A nanobody against a DUF4258 domain-containing protein

A site that mixes charged side chains with greasy ones poses a chemical problem. A binder has to cover the nonpolar surface closely while giving a partner to each charge that it takes out of water. This was the problem set for a nanobody by the target, a DUF4258 domain-containing protein from Algoriphagus. Every structure and outcome described here came from computation, and none was measured.

The target sequence: MDFDFSIHSLEQMTSRGITNSQVIEVLKNPDQVIKESEVSDIEVYQSIFKNIQGGNYMIRVFVNRTKNPKLVVTVYKTTKVFKYWQNEGNL

The starting nanobody: QVQLVESGGGLVQPGGSLRLSCVDSRSLDSDDEKNWYRQAPGKERELVAALRLLMSPKYADSVKGRFTISRDNAKNTVYLQMRDLKPEDTAVYYCNLEFPDFGLEDPWGQGTQVTVSS

In silico complex, binder last:
Amino acid sequence: MDFDFSIHSLEQMTSRGITNSQVIEVLKNPDQVIKESEVSDIEVYQSIFKNIQGGNYMIRVFVNRTKNPKLVVTVYKTTKVFKYWQNEGNL
Amino acid sequence: QVQLVESGGGLVQPGGSLRLSCVDSRSLDSDDEKNWYRQAPGKERELVAALRLLMSPKYADSVKGRFTISRDNAKNTVYLQMRDLKPEDTAVYYCNLEFPDFGLEDPWGQGTQVTVSS
């Protein structure tokens, strides 16, 4: 599955210290993919990572699925894992 | 550095309405998430409403259908429209920006008191 990157997403990866390999890992093996509905333009690919101190953080990759290839619109990381973790999205 | 100022709180009867405002002293970053939290006496601060990045707003179950979060970018302002207020909505309401980089501290306002008397 191929993805393009917007200029904004590349700038944000640099400014936020998020590596290409981290984003590729999230896109290939996401812990969760969140969408509001079957018709929503945006999907969020997200995964939990461990920081050096042993705590958890989440990388969230926002994808416009209406593009071909799908377009990464922006990326961010957060320690607020519980806020974004979807409890019912797993089977 | 970022200054958030809440206003619009007050005393209101059950069933009443209030609109809270939160003014950001600088231009809002499009990737920031904008949140309203509340804290009742002796309780932990809880999320009430969020303008999520590139997704529809999210609300706590206790306020769904009664509260609406919105923003006016020309005024650098985030709103919380509260309707059908109940005594359990009594709290200090805080706005907050969540920066999309966990290395930065999220700014918080000083809060505005909402009291629903019954």

Residues are numbered sequentially along each chain, not by an antibody scheme. In the starting model, the binder's CDR1 met the target's H8, R16 and K83 with acidic side chains. CDR2 lay against strands bearing the target's I42, F62 and Y76, and CDR3 reached the target's stretch from Y76 to K80. Each variant was made from the best design so far, called the parent, and compared with it.

1. The first change was L53->I, in CDR2, and predicted binding was reduced. The leucine had rested against the target's aromatic F62 and Y76, whereas the isoleucine variant could not be placed on the target with confidence. The two side chains are equally large and similarly greasy, so branching next to the backbone may have spoiled the fit. The parent kept L53.

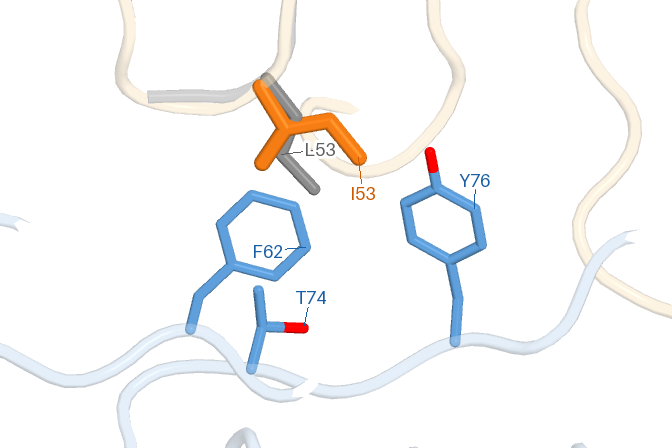
The L53->I change beside the target's F62, T74 and Y76, with the old side chain in gray, the new one in orange and target residues in blue. These views use one predicted model apiece and draw its polar contacts as dashes; some don't hold up in repeat predictions, and the text doesn't count them.

2. P100->A, in CDR3, improved predicted binding. The proline had touched the target's R16 and Y76, and the alanine held on to Y76 alone. Losing a contact does not explain a gain, but removing the proline ring may have let the loop settle more comfortably. This variant became the parent.

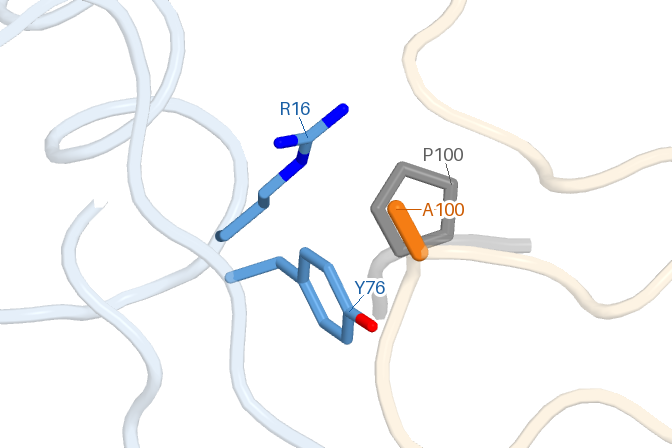
The P100->A change with the target's R16 and Y76.

3. With D31->I, in CDR1, predicted binding was sharply reduced. The aspartate had formed a salt bridge with the target's R16 and hydrogen bonds with H8 and T74. Isoleucine can do neither with its side chain, and no reliable complex emerged. This polar corner probably needed the carboxylate, and D31 stayed.

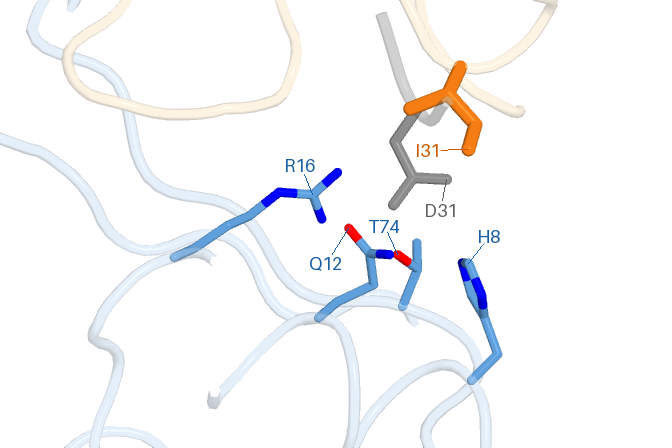
The D31->I change among the target's H8, Q12, R16 and T74.

4. Together, S56->G in CDR2 and F102->M in CDR3 reduced predicted binding. The serine had hydrogen-bonded to the target's E36 through both side chain and backbone, while glycine made no lasting contact. The phenylalanine had lain against the target's Y57, K77, T78 and T79, and methionine kept all but T78. The binder's E33 gained a salt bridge to the target's R60, evidently without making up the difference. Either change could have been responsible, and neither was kept.

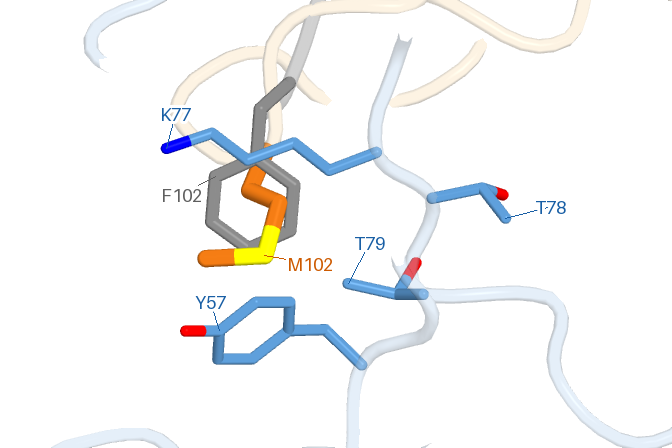
The F102->M change with the target's Y57, K77, T78 and T79.

5. The variant L53->F showed greatly reduced predicted binding. An aromatic ring might seem a natural partner for the target's F62 and Y76, but the leucine's snug contacts gave way to a model with no dependable arrangement. The space was probably too tight for a rigid ring, and the change was dropped.

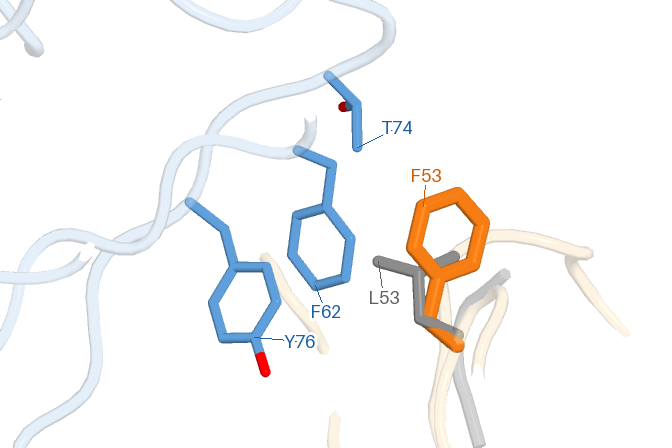
The L53->F change beside the target's F62, T74 and Y76.

6. Predicted binding was also reduced by L53->M. Methionine preserved the contacts with the target's F62 and Y76 and even reached T74, so the contacts alone do not account for the loss. A slender, flexible chain may have filled the space less well than leucine, which remained.

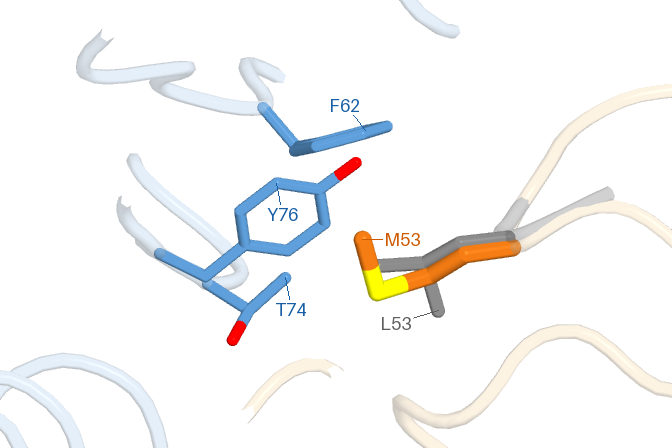
The L53->M change beside the target's F62, T74 and Y76.

7. L53->P left predicted binding reduced. The shorter proline still touched the target's F62 but lost Y76, and it would also have constrained the CDR2 backbone. Taken together, the changes at this position suggested that being hydrophobic was not enough and that leucine's particular shape mattered. The parent was retained.

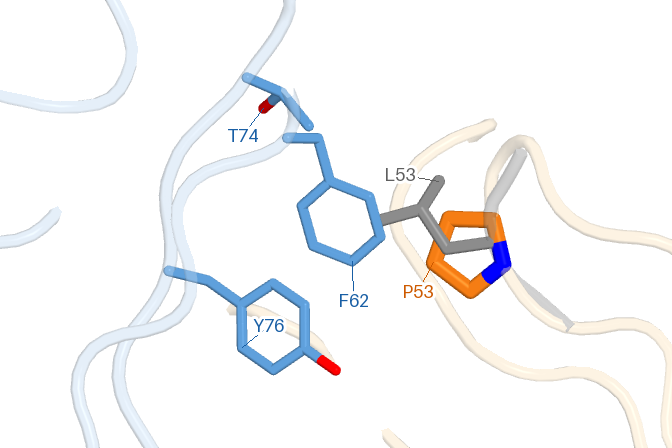
The L53->P change beside the target's F62, T74 and Y76.

8. R52->Y in CDR2 came with F102->H in CDR3, and predicted binding was reduced by a wide margin. The arginine had paired with the target's E36, and the phenylalanine had covered Y57 and K77 through T79. The variant had no trustworthy docked structure. Tyrosine removed a complementary charge, and histidine offered a smaller, more polar ring, but their effects could not be separated. Both were discarded.

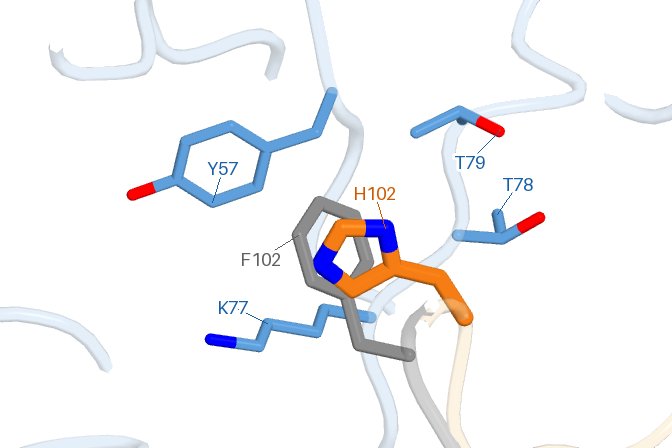
The F102->H change with the target's Y57, K77, T78 and T79.

9. For M55->F, in CDR2, predicted binding was improved. Methionine had touched only the target's E36. Phenylalanine kept that contact and spread onto I34, I42 and V44, a set of aliphatic side chains on the target's strands. Covering this greasy patch with a broad ring was the likely benefit. The binder's D31 also came to rest against the target's H8, and F55 was carried forward.

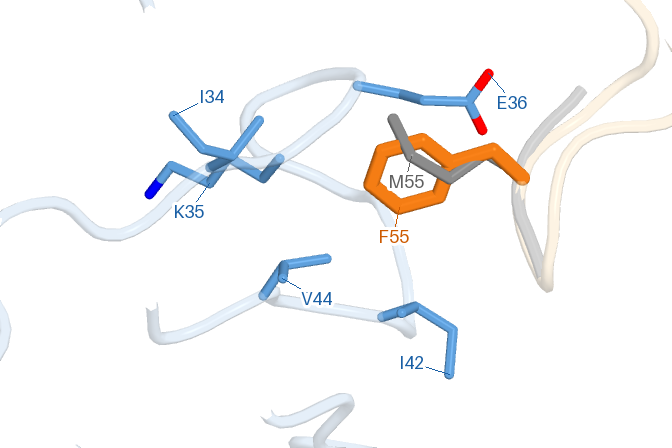
The M55->F change with the target's I34, E36, I42 and V44.

10. Combining F55->M with A100->V reduced predicted binding. Methionine withdrew from the target's I34, I42 and V44, leaving only E36, while valine touched Y76 just as alanine had. Elsewhere, the binder's D31 stopped packing against the target's H8, and its E98 lost a hydrogen bond to the target's Y84. Giving up the ring could have explained the result, so the valine's own effect remained unclear. The parent stood.

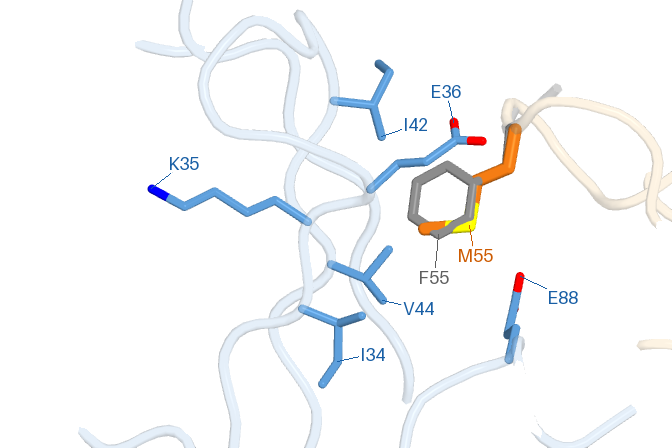
The F55->M change with the target's I34, E36, I42 and V44.

11. F102->W, in CDR3, gave improved predicted binding. Tryptophan met the same target residues as phenylalanine had: Y57, K77, T78 and T79. With no new partner to point to, the gain may have come from the larger indole covering more of the tyrosine ring and the lysine's hydrocarbon stem. W102 passed into the parent.

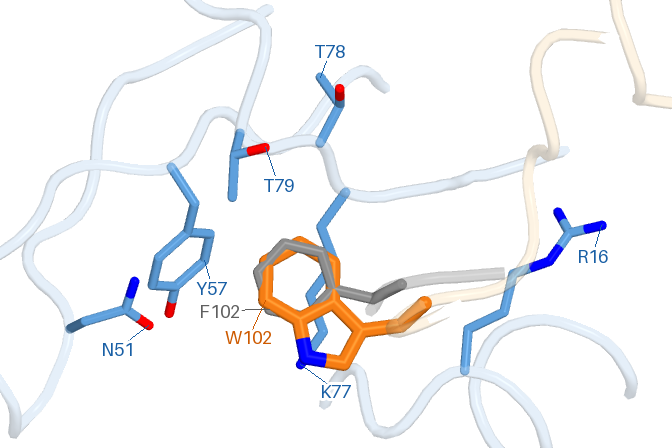
The F102->W change with the target's Y57, K77, T78 and T79.

12. After W102->D, predicted binding was heavily reduced. Aspartate stayed near the target's T78 and hydrogen-bonded to the side chain and backbone of T79, but it abandoned Y57 and K77. The binder's E33 and E98 also lost their hydrogen bonds to the target's Y84. New polar bonds apparently could not replace a broad aromatic face, even with a lysine nearby to welcome an acid. Tryptophan stayed.

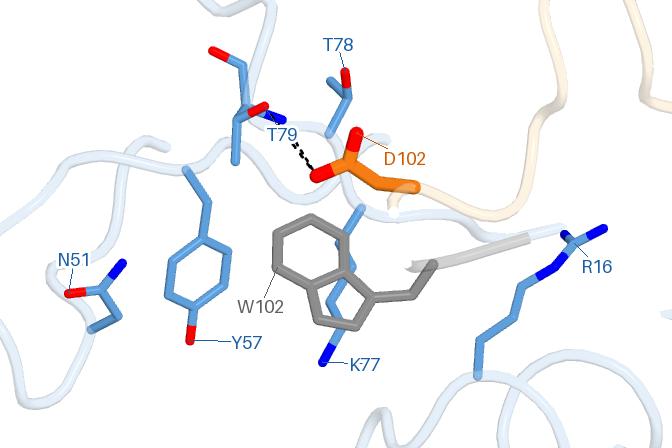
The W102->D change with the target's Y57, K77, T78 and T79.

13. Made by itself, F55->M reduced predicted binding. Once again the side chain lost the target's I34, I42 and V44 and kept only E36. The binder's E33 picked up contacts with the target's R60 and Y84, and its E98 with K80, yet these did not compensate. This isolated reversal supported the value of the ring at position 55, and F55 was kept.

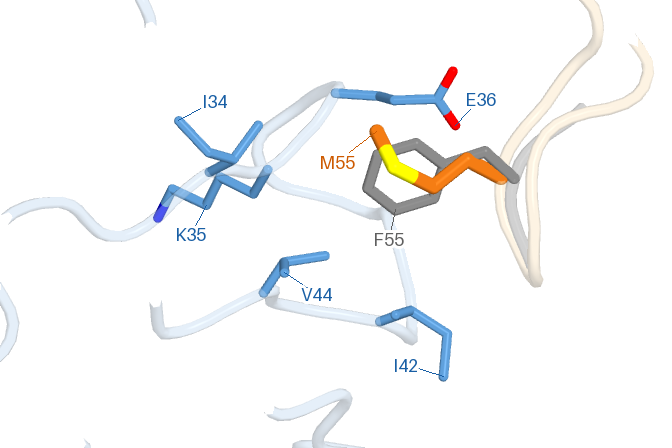
The F55->M change on its own, with the target's I34, E36, I42 and V44.

14. The pair S30->T in CDR1 and D106->S in CDR3 improved predicted binding. Threonine, like serine before it, only grazed the target's H8. At position 106, the salt bridge with the target's K80 disappeared, and serine found no regular partner. The binder's D101 also lost a salt bridge to the target's R16, and its W102 lost touch with T78. In exchange, the binder's E98 packed against K80, and the backbone of W102 hydrogen-bonded to the backbone of the target's K77 and T79. CDR3 may have seated itself better along that stretch, though neither change could be credited alone. Both were carried forward.

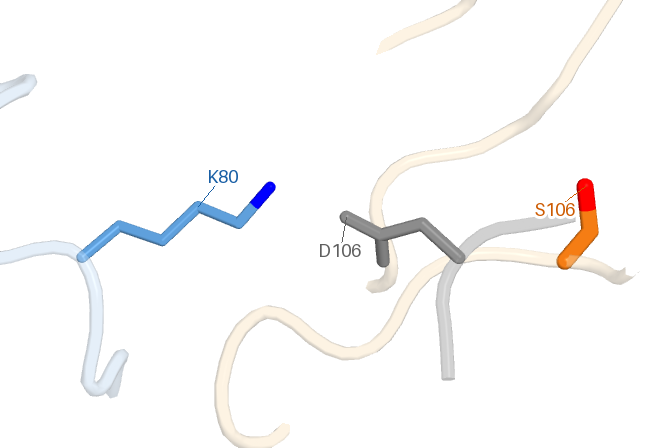
The D106->S change near the target's K80.

15. D101->W, in CDR3, left predicted binding essentially unchanged. The aspartate had by now only brushed the target's R16 and K77, and tryptophan lay against R16. Aromatic rings often stack well on arginine, but here the new contact brought no evident gain, perhaps because it merely offset the lost attraction between charges. The parent kept D101.

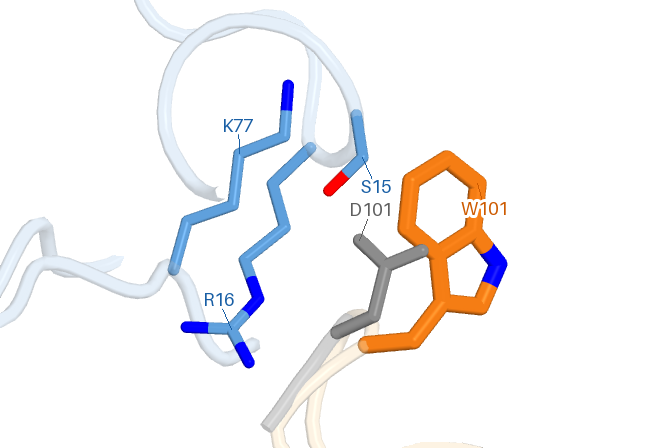
The D101->W change near the target's S15, R16 and K77.

16. When F55->M was joined by A100->L, predicted binding was strongly reduced. Methionine again touched only the target's E36. Leucine retained alanine's backbone hydrogen bond to the target's R16 and its contact with Y76, and it also pressed against R16. Meanwhile, the binder's D31 lost its salt bridge to R16 and its packing against R16 and H8. The loss exceeded that from F55->M alone, albeit in a different parent, which suggested that leucine crowded the arginine away from D31. Neither change was kept.

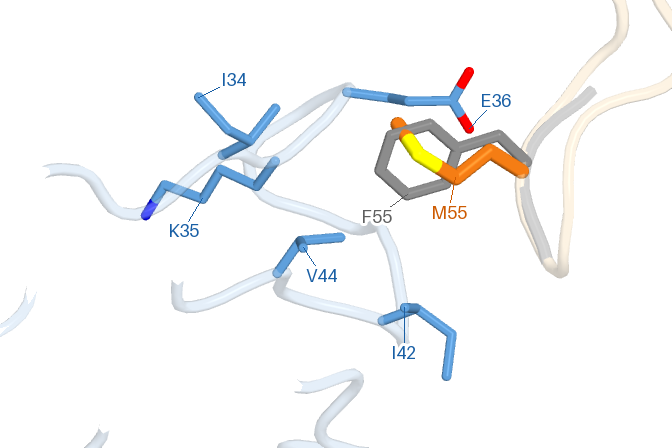
The F55->M change, made alongside A100->L, with the target's I34, E36, I42 and V44.

The best design was variant 14, which carried S30->T, M55->F, P100->A, F102->W and D106->S. Its interface was modelled with confidence, and its predicted binding was greatly improved over the start.

Its sequence: QVQLVESGGGLVQPGGSLRLSCVDSRSLDTDDEKNWYRQAPGKERELVAALRLLFSPKYADSVKGRFTISRDNAKNTVYLQMRDLKPEDTAVYYCNLEFADWGLESPWGQGTQVTVSS

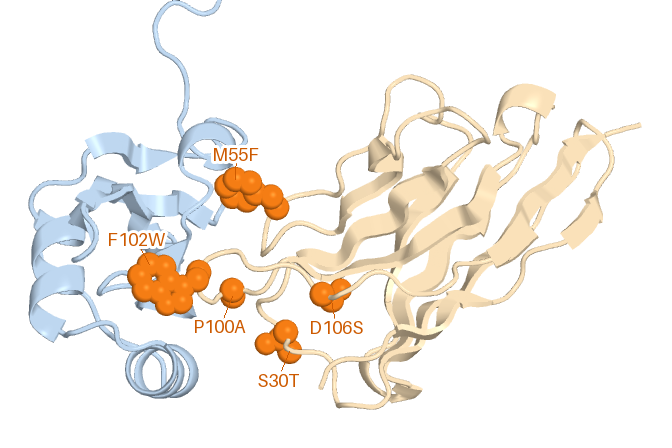
The whole final complex, with the target in pale blue, the binder in pale orange and side chains that differ from the start as orange spheres.

For this target, the predictions favored well-fitted hydrophobic side chains framed by complementary charges. They preferred phenylalanine at binder position 55, over the target's I34, I42 and V44, and tryptophan at 102, against Y57 and K77. Position 53, against the target's F62 and Y76, called for leucine in particular. Position 100 did best with a small alanine, and position 31 with an aspartate facing the target's R16, H8 and T74.

The final model also had the binder's L54 on the target's I42, F62 and V73, its R52 and S56 holding E36, and its D29, E33, E98 and E105 pairing with the target's basic residues, though none of these was tested alone. The predictions argued against reshaping position 53, making 31 hydrophobic, trading the rings at 55 or 102 for smaller side chains, and probably adding bulk at 100. Extra contacts did not reliably improve predicted binding, and the salt bridge from position 106 appeared dispensable.